Q: How does a small protein grip an exposed β-strand, where backbone groups need hydrogen-bond partners and greasy side chains alternate with charged ones? The target is a NUDIX hydrolase from Actinomycetes, and the binder is an 87-residue minibinder.

Target: MRDAEAGTIRQLSTKVVYANAWMKVREDEIERPDGSRGTYGYVDKPDFALVIPMERDGFHLVEEYRYPVRRRSWSFPQGSAAEPTPEDVARTELAEETGLRARTWTPLGALDNAHGLATQRLHVYLATGLEAGAAEREHTEQDMRRRWVSRAEFEDMLRAGEVGDSGSVAAYTLLTLHERVTPASG

Starting binder: HRRPGDVSEEEKKELAAEAQEILEKEAENSEENLAEGIDDEEDENSKALERELDRLLKRMGKLGLAVYVDENDEVTVKDIDDYLFRQ

The two are predicted to dock like this:
Amino acid sequence: MRDAEAGTIRQLSTKVVYANAWMKVREDEIERPDGSRGTYGYVDKPDFALVIPMERDGFHLVEEYRYPVRRRSWSFPQGSAAEPTPEDVARTELAEETGLRARTWTPLGALDNAHGLATQRLHVYLATGLEAGAAEREHTEQDMRRRWVSRAEFEDMLRAGEVGDSGSVAAYTLLTLHERVTPASG
Amino acid sequence: HRRPGDVSEEEKKELAAEAQEILEKEAENSEENLAEGIDDEEDENSKALERELDRLLKRMGKLGLAVYVDENDEVTVKDIDDYLFRQ
Repeated sequence: MRDAEAGTIRQLSTKVVYANAWMKVREDEIERPDGSRGTYGYVDKPDFALVIPMERDGFHLVEEYRYPVRRRSWSFPQGSAAEPTPEDVARTELAEETGLRARTWTPLGALDNAHGLATQRLHVYLATGLEAGAAEREHTEQDMRRRWVSRAEFEDMLRAGEVGDSGSVAAYTLLTLHERVTPASG
Repeated sequence: HRRPGDVSEEEKKELAAEAQEILEKEAENSEENLAEGIDDEEDENSKALERELDRLLKRMGKLGLAVYVDENDEVTVKDIDDYLFRQ
């Protein structure tokens, strides 16, 4: 531990107060830089990979019911899996949620999901050169829907609040910035 | 192959004892690391305990179970609605 870093908060102890297969809820005793103590509650979750599956200047989206907010929401495929790297997780999530594979994978960056609440990072990938995986297309999760939308339609969905997943909105931002510095022929 | 809801109360108590033991070892190891100025994230013993807990949680997830820890550090294992915690 580096004790010379100004402005940091030191962990004195950690305690799991709830856990299941997807998350742990922790309460840590902490010490602030001024020596005062407190308790910080947070969610300890595995990282996600998020995939932007792009073809024909449009995207494959998924939709499912999100119980905590009691709403259906469109998003890019994303999740966690027991894979060695974030890119391997991304490949697995794309296949499981859409039945697709991709020939080209471009990392767009990593973000903190809810950095005042959770430990989870979101690793963002652009996937192109899409190919259908025949069998897995028919075994999407029971409640999940899938749809291809053009870029223009996707942006209309953003304006209308139909993509309520902040990770997907941020991922699209990273994509547009990537496209500006990776010039197309026109 | 076992299904959610197939777990006896005796088996839940056994799983709770396993979780209790792991969590107690984590707490002891974290205390030692603090005293030595070592971050838990850099300590091989802490990482091994975290992997052990993750394996237990994966097994319990297949059975629809979750771990609860009360204000007295007593661990129980209870059935949950898997739908509510999926990501």

A: Every structure and outcome here is a computed prediction, with no assay behind it. The binder lays its first strand alongside the target's, with V67 and V69 making backbone hydrogen bonds to target A19 and V17. Its helices cover nearby side chains, and its E50 and D54 form salt bridges with target K24. Each step is compared with the working design, the best binder so far.

Q: The first step is L65H with D82L. Strand residue L65 has no steady partner, and loop residue D82 grazes target W22. Does the pair cost anything in binding?

A: Yes, predicted binding is lost, so the start stays. The variant has no reliable placement on the target, leaving no contacts to explain the loss.

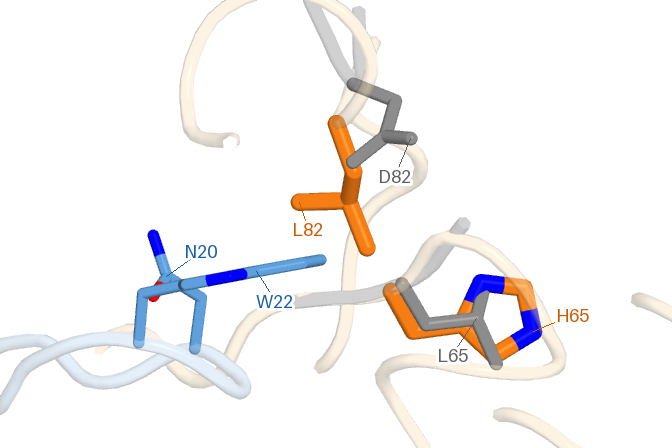
Binder L65H and D82L near target N20 and W22, with old side chains gray, new ones orange and target residues blue. Here and below, any dashes link polar atoms that lie close in one sampled model; the text counts only contacts that most of the models share.

Q: L34, in the first helix, rests on target L12, and strand residue A66 sits against target Y18 and N20. What do L34T and A66F do to the interaction?

A: They loosen the modelled interaction greatly, and both are dropped. The binding arrangement becomes uncertain, and this step cannot separate their effects.

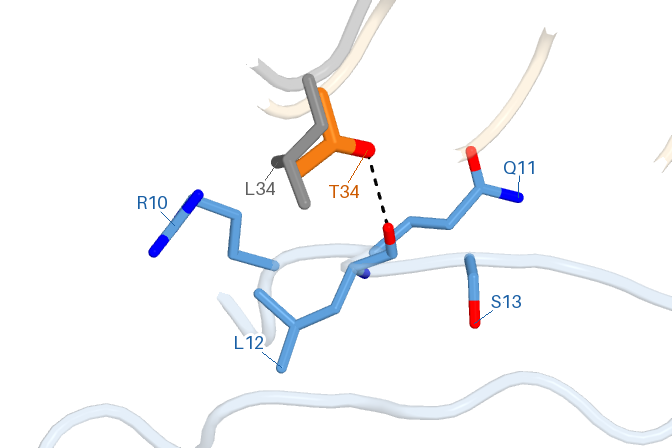
Binder L34T beside target R10, Q11, L12 and S13.

Q: S30, in the first helix, just reaches target Q11. With S30F, does the binder hold on any differently?

A: Yes, it is predicted to hold on better, and S30F joins the working design. The ring lies across target Q11, L12, S13 and T14, probably burying surface that serine cannot cover. Binder F85 loses contact with target Y18.

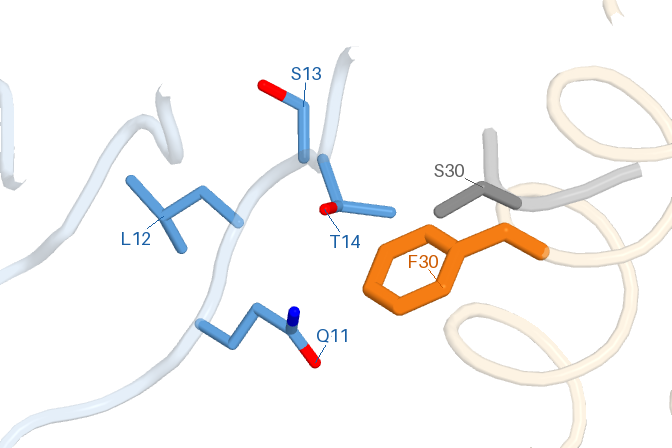
Binder S30F beside target Q11, L12, S13 and T14.

Q: V69 touches target V16 and V17, besides pairing with the backbone. Any binding penalty from V69F?

A: Yes, a large predicted penalty, so valine stays. No dependable complex emerges. Valine suits strands, and a bulky ring may keep the backbones from meeting.

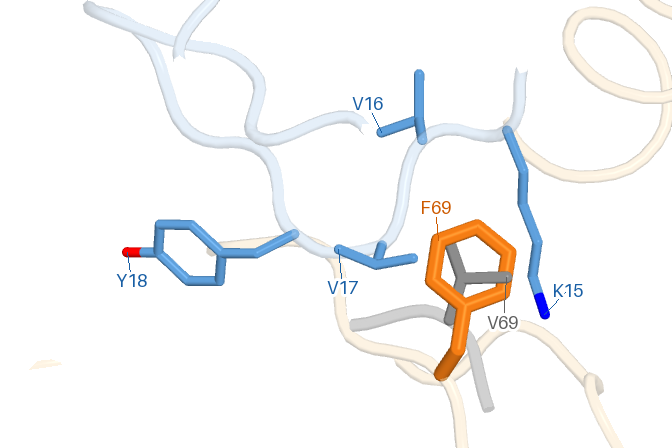
Binder V69F beside target K15, V16, V17 and Y18.

Q: What is the impact on binding strength of A66F alone, at the alanine facing target Y18 and N20?

A: Computed strength falls sharply, and alanine stays. F66 still meets both residues, but binder Y68 loses target Y18, suggesting crowding. This substitution could account for the earlier loss alongside L34T.

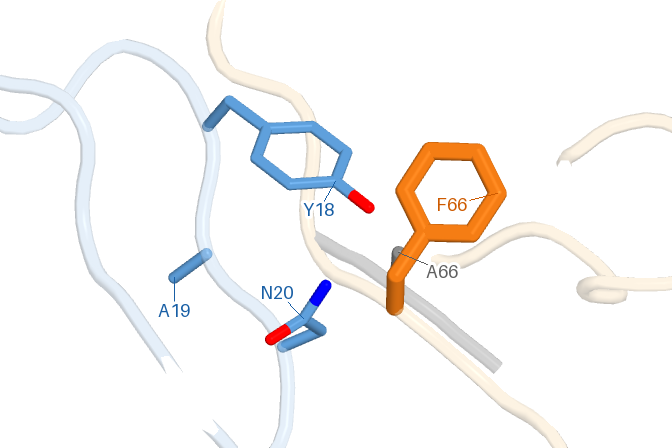
Binder A66F beside target Y18, A19 and N20.

Q: In the working design's tail loop, D82 leans on target W22, while F85 has no steady partner. Do D82P and F85Y cost any binding?

A: No, predicted binding improves, and both are kept. P82 and Y85 each contact target W22, binder I80 gains target N20, and binder R86 forms a salt bridge with target E64. Proline may steady the loop against the tryptophan, but neither substitution can take the credit alone.

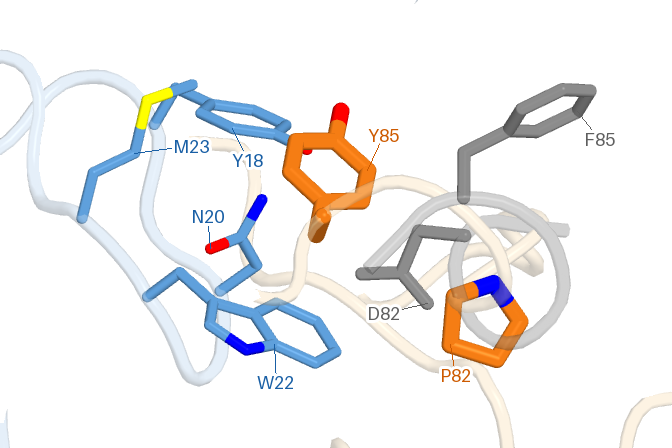
Binder D82P and F85Y near target Y18, N20, W22 and M23, with the old binder laid onto the new pose.

Q: Tail residue Y83 brushes target D143. What does Y83R do to the interaction?

A: Nothing notable in the prediction, so the working design is unchanged. Arginine finds no lasting partner, and binder L84 leaves target Y67, a contact that seems to matter little.

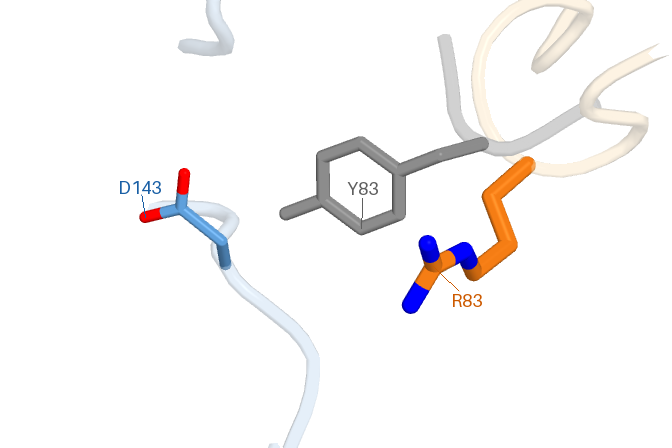
Binder Y83R near target D143.

Q: L57, in the second helix, nestles against target A19, N20 and K24, and L84 meets target Y67. With L57F and L84V, is the hold any different?

A: Yes, the modelled hold is far weaker, and neither is kept. F57 loses target N20, and V84 has no steady contact. Binder L53 and I80 come off target K24 and N20, though V69 gains target K15. The ring may wedge the surfaces apart, but it is not tested alone.

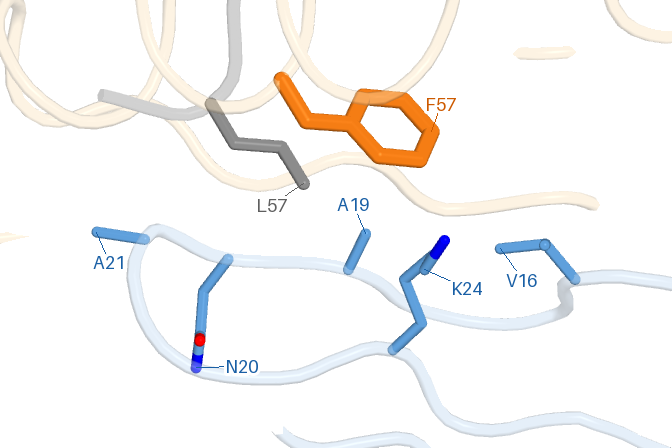
Binder L57F among target V16, A19, N20, A21 and K24.

Q: Y85 lies against target W22. Any penalty from Y85M?

A: None predicted, and no bonus either, so tyrosine stays. Methionine also covers target W22, which may be enough. Binder Q87 gains a hydrogen bond to target N20, while I80 and P82 lose their contacts.

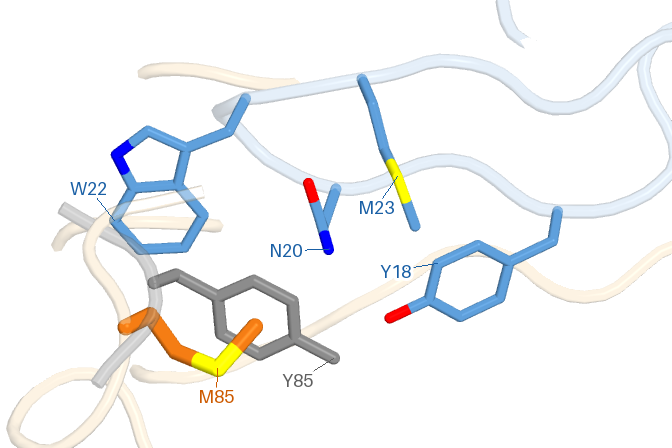
Binder Y85M near target Y18, N20, W22 and M23.

Q: How do L84I and Y85R, at the residues touching target Y67 and W22 respectively, affect binding strength?

A: Expected strength is about the same, and neither is adopted. I84 has no steady partner, and binder I80 and P82 again disengage. R85 forms a salt bridge with target E64, perhaps offsetting the lost packing.

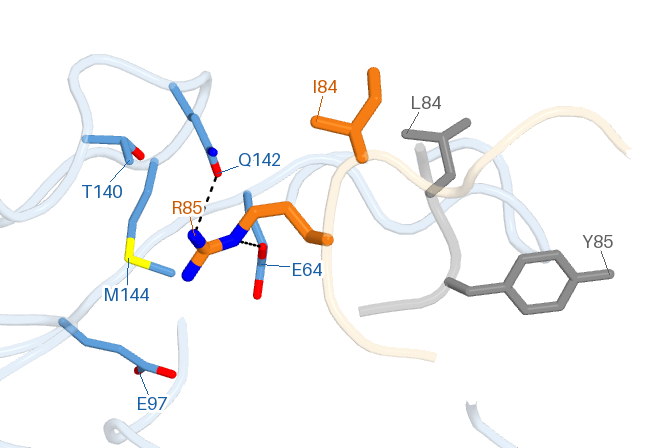
Binder L84I and Y85R near target E64, E97, T140, Q142 and M144, with the old binder laid onto the new pose.

Q: L34 rests on target L12. Does L34V cost anything?

A: No, predicted binding holds, though leucine remains. Valine only skims target R10, Q11 and L12, and binder D70 loses its hydrogen bond to target K15. Close packing here appears dispensable.

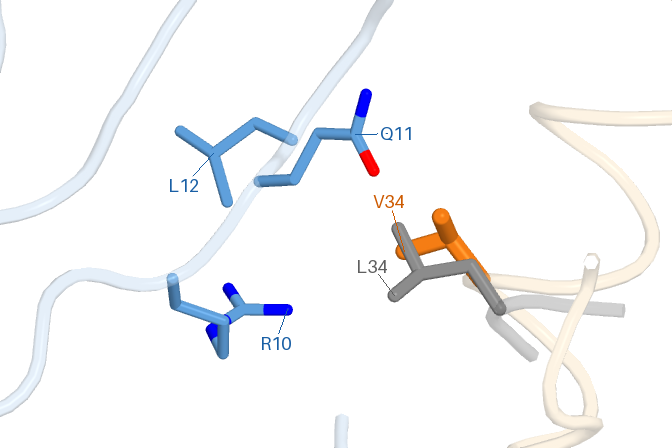
Binder L34V beside target R10, Q11 and L12.

Q: D54, in the second helix, pairs its charge with target K24. What does D54Y do to the interaction?

A: It loosens the computed interaction, so aspartate stays. Tyrosine merely grazes target A81 and A82. Losing the salt bridge is the likely cause, despite a new one between binder E26 and target R26.

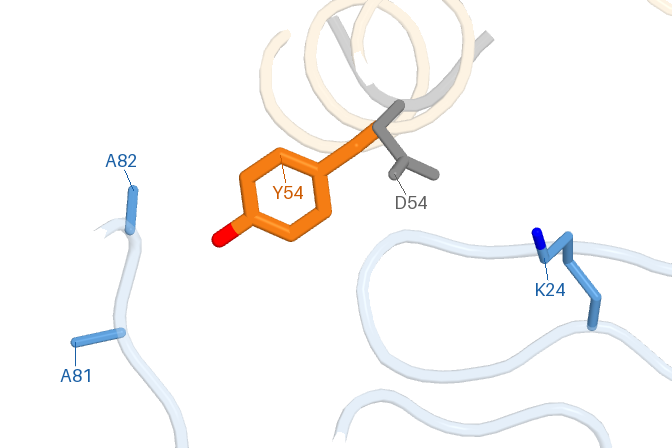
Binder D54Y near target K24, A81 and A82.

Q: If A66I replaces the alanine against target Y18 and N20, does the binder hold on differently?

A: Yes, it loses much of its predicted hold, and alanine stays. Isoleucine keeps both neighbors, but binder I80 loses target N20. With phenylalanine also faring badly, the space probably suits only a small side chain.

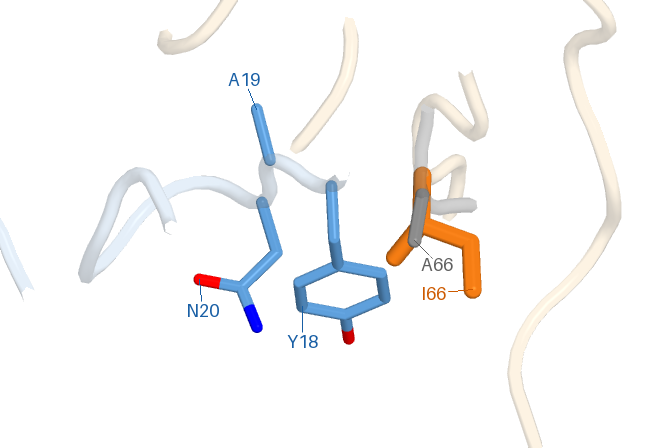
Binder A66I beside target Y18, A19 and N20.

Q: L53, in the second helix, contacts target K24, and Y83 brushes target D143. Any penalty from L53F with Y83R?

A: None; the prediction is a bonus, and both are carried forward. F53 reaches target A19 as well as K24, R83 has no steady partner, and binder R86 loses its bridge to target E64. Since Y83R alone is neutral, the gain probably comes from the ring's broader coverage.

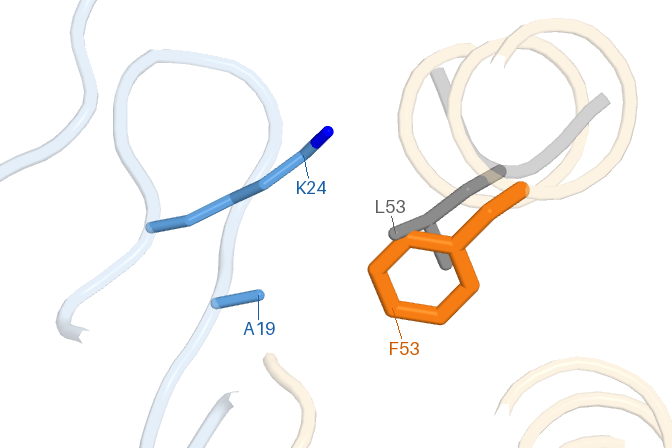
Binder L53F beside target A19 and K24.

Q: F30 spans target Q11 through T14, while K58, in the second helix, has no steady contact. What is the impact of F30S with K58F?

A: Modelled binding strength decreases, and both are dropped. Neither new residue engages the target. Given the earlier gain from S30F, removing that ring is the likely reason.

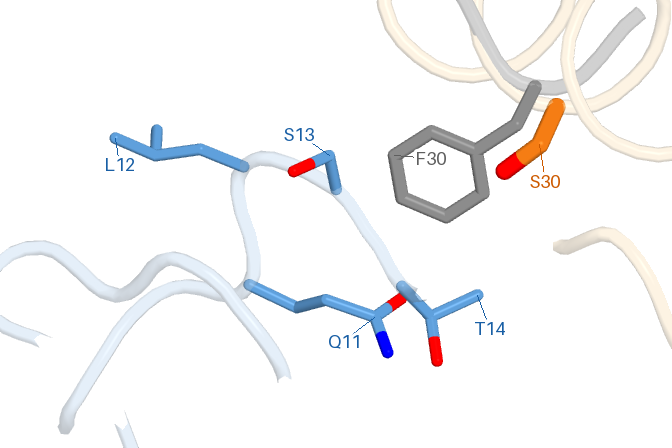
Binder F30S beside target Q11, L12, S13 and T14.

Q: L57 fits against target A19, N20 and K24, and tail residue R86 skims target R66 and Q142. Do L57H and R86N cost any binding?

A: Yes, the predicted loss is large, so neither is kept. H57 retains those neighbors, adds target A21 and hydrogen-bonds to the target N20 backbone. N86 lightly touches target E64 and R66. Burying a polar ring may cost more than the bond repays, though R86N could contribute.

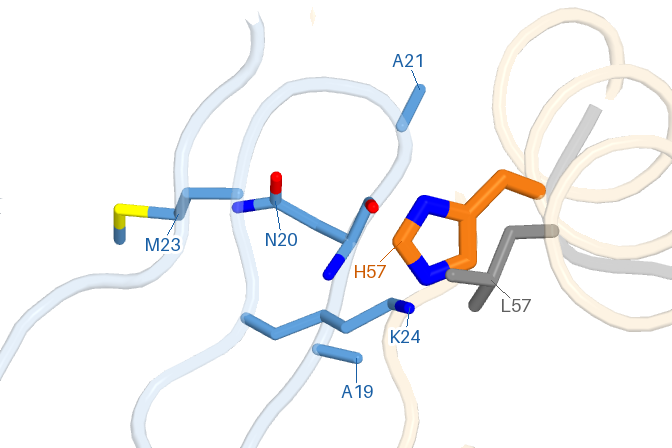
Binder L57H among target A19, N20, A21, M23 and K24.

Q: V67 shares a backbone hydrogen bond with target A19, and K58 remains unengaged. What do K58W and V67W do to the interaction?

A: They loosen it greatly in the prediction, and both are discarded. W58 finds no partner. W67 keeps the bond and presses against target A19, which binder F53 no longer touches. Tryptophan may be displacing a useful neighbor, though neither substitution is isolated.

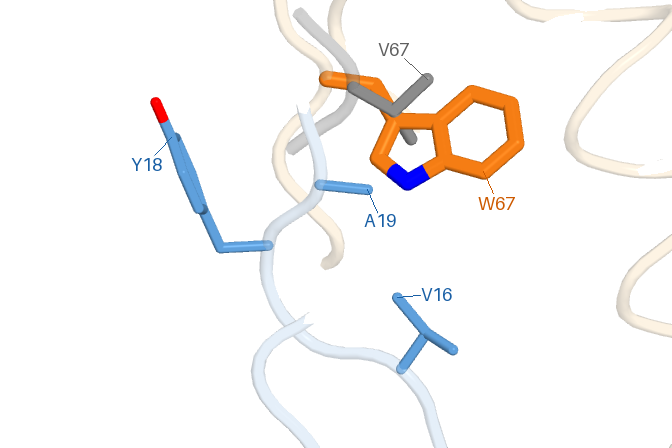
Binder V67W beside target V16, Y18 and A19.

Q: L65 now just reaches target N20, and V69 sits against target V16 and V17. With L65K and V69M, is the hold any different?

A: Yes, the computed hold weakens, and the working design stands. K65 still grazes target N20. M69 keeps the backbone bond but trades packing against target V16 and V17 for K15. That shift may explain the loss, although L65K is not excluded.

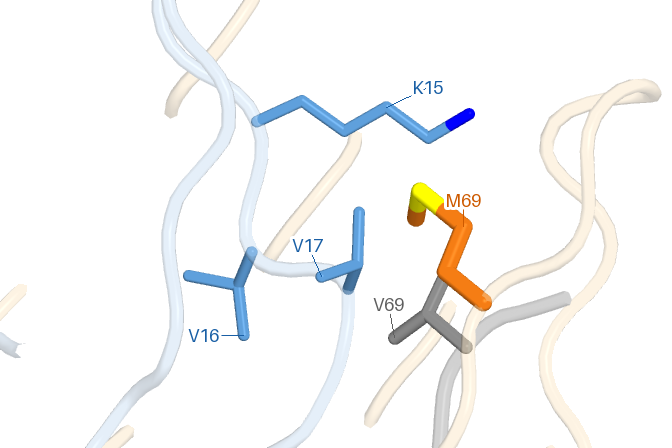
Binder V69M beside target K15, V16 and V17.

Q: Which design comes out best overall?

A: The one carrying S30F, L53F, D82P, Y83R and F85Y. It is predicted to bind far better than the start, with a confidently modelled interface.

Final binder: HRRPGDVSEEEKKELAAEAQEILEKEAENFEENLAEGIDDEEDENSKALEREFDRLLKRMGKLGLAVYVDENDEVTVKDIDPRLYRQ

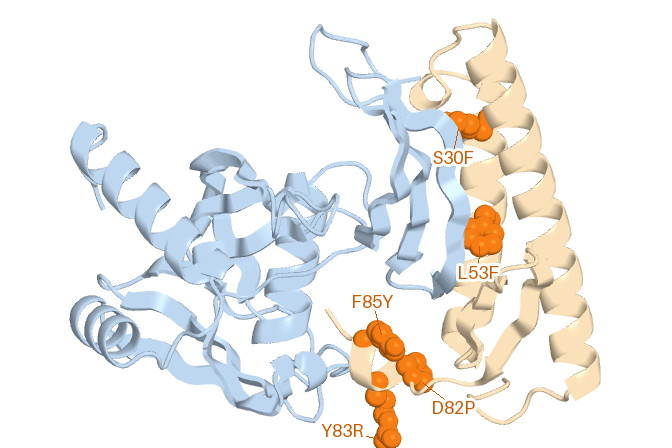
The final complex, with the target pale blue, the binder pale orange and side chains that differ from the start as orange spheres.

Q: So what does this target want from a binder?

A: The predictions favor a strand paired with target V17 and A19 and carrying compact side chains: alanine at binder position 66, and valine at 67 and 69. From the helices, they favor phenylalanine at 30 over target Q11 through T14, and probably at 53 over target A19 and K24. Aspartate at 54 suits that lysine's charge, and leucine is the safest choice at 57.

In the tail, they favor P82 and Y85 together against target W22, although methionine serves about as well at 85. Binder positions 34, 83 and 84 tolerate some change.

They disfavor bulk at 66 and 69 and losing the acid at 54. On the less direct evidence of paired substitutions, they also disfavor rings at 57 and tryptophan at 67. Large side chains seem to help where they cover open surface, and to hurt where the fit is already close.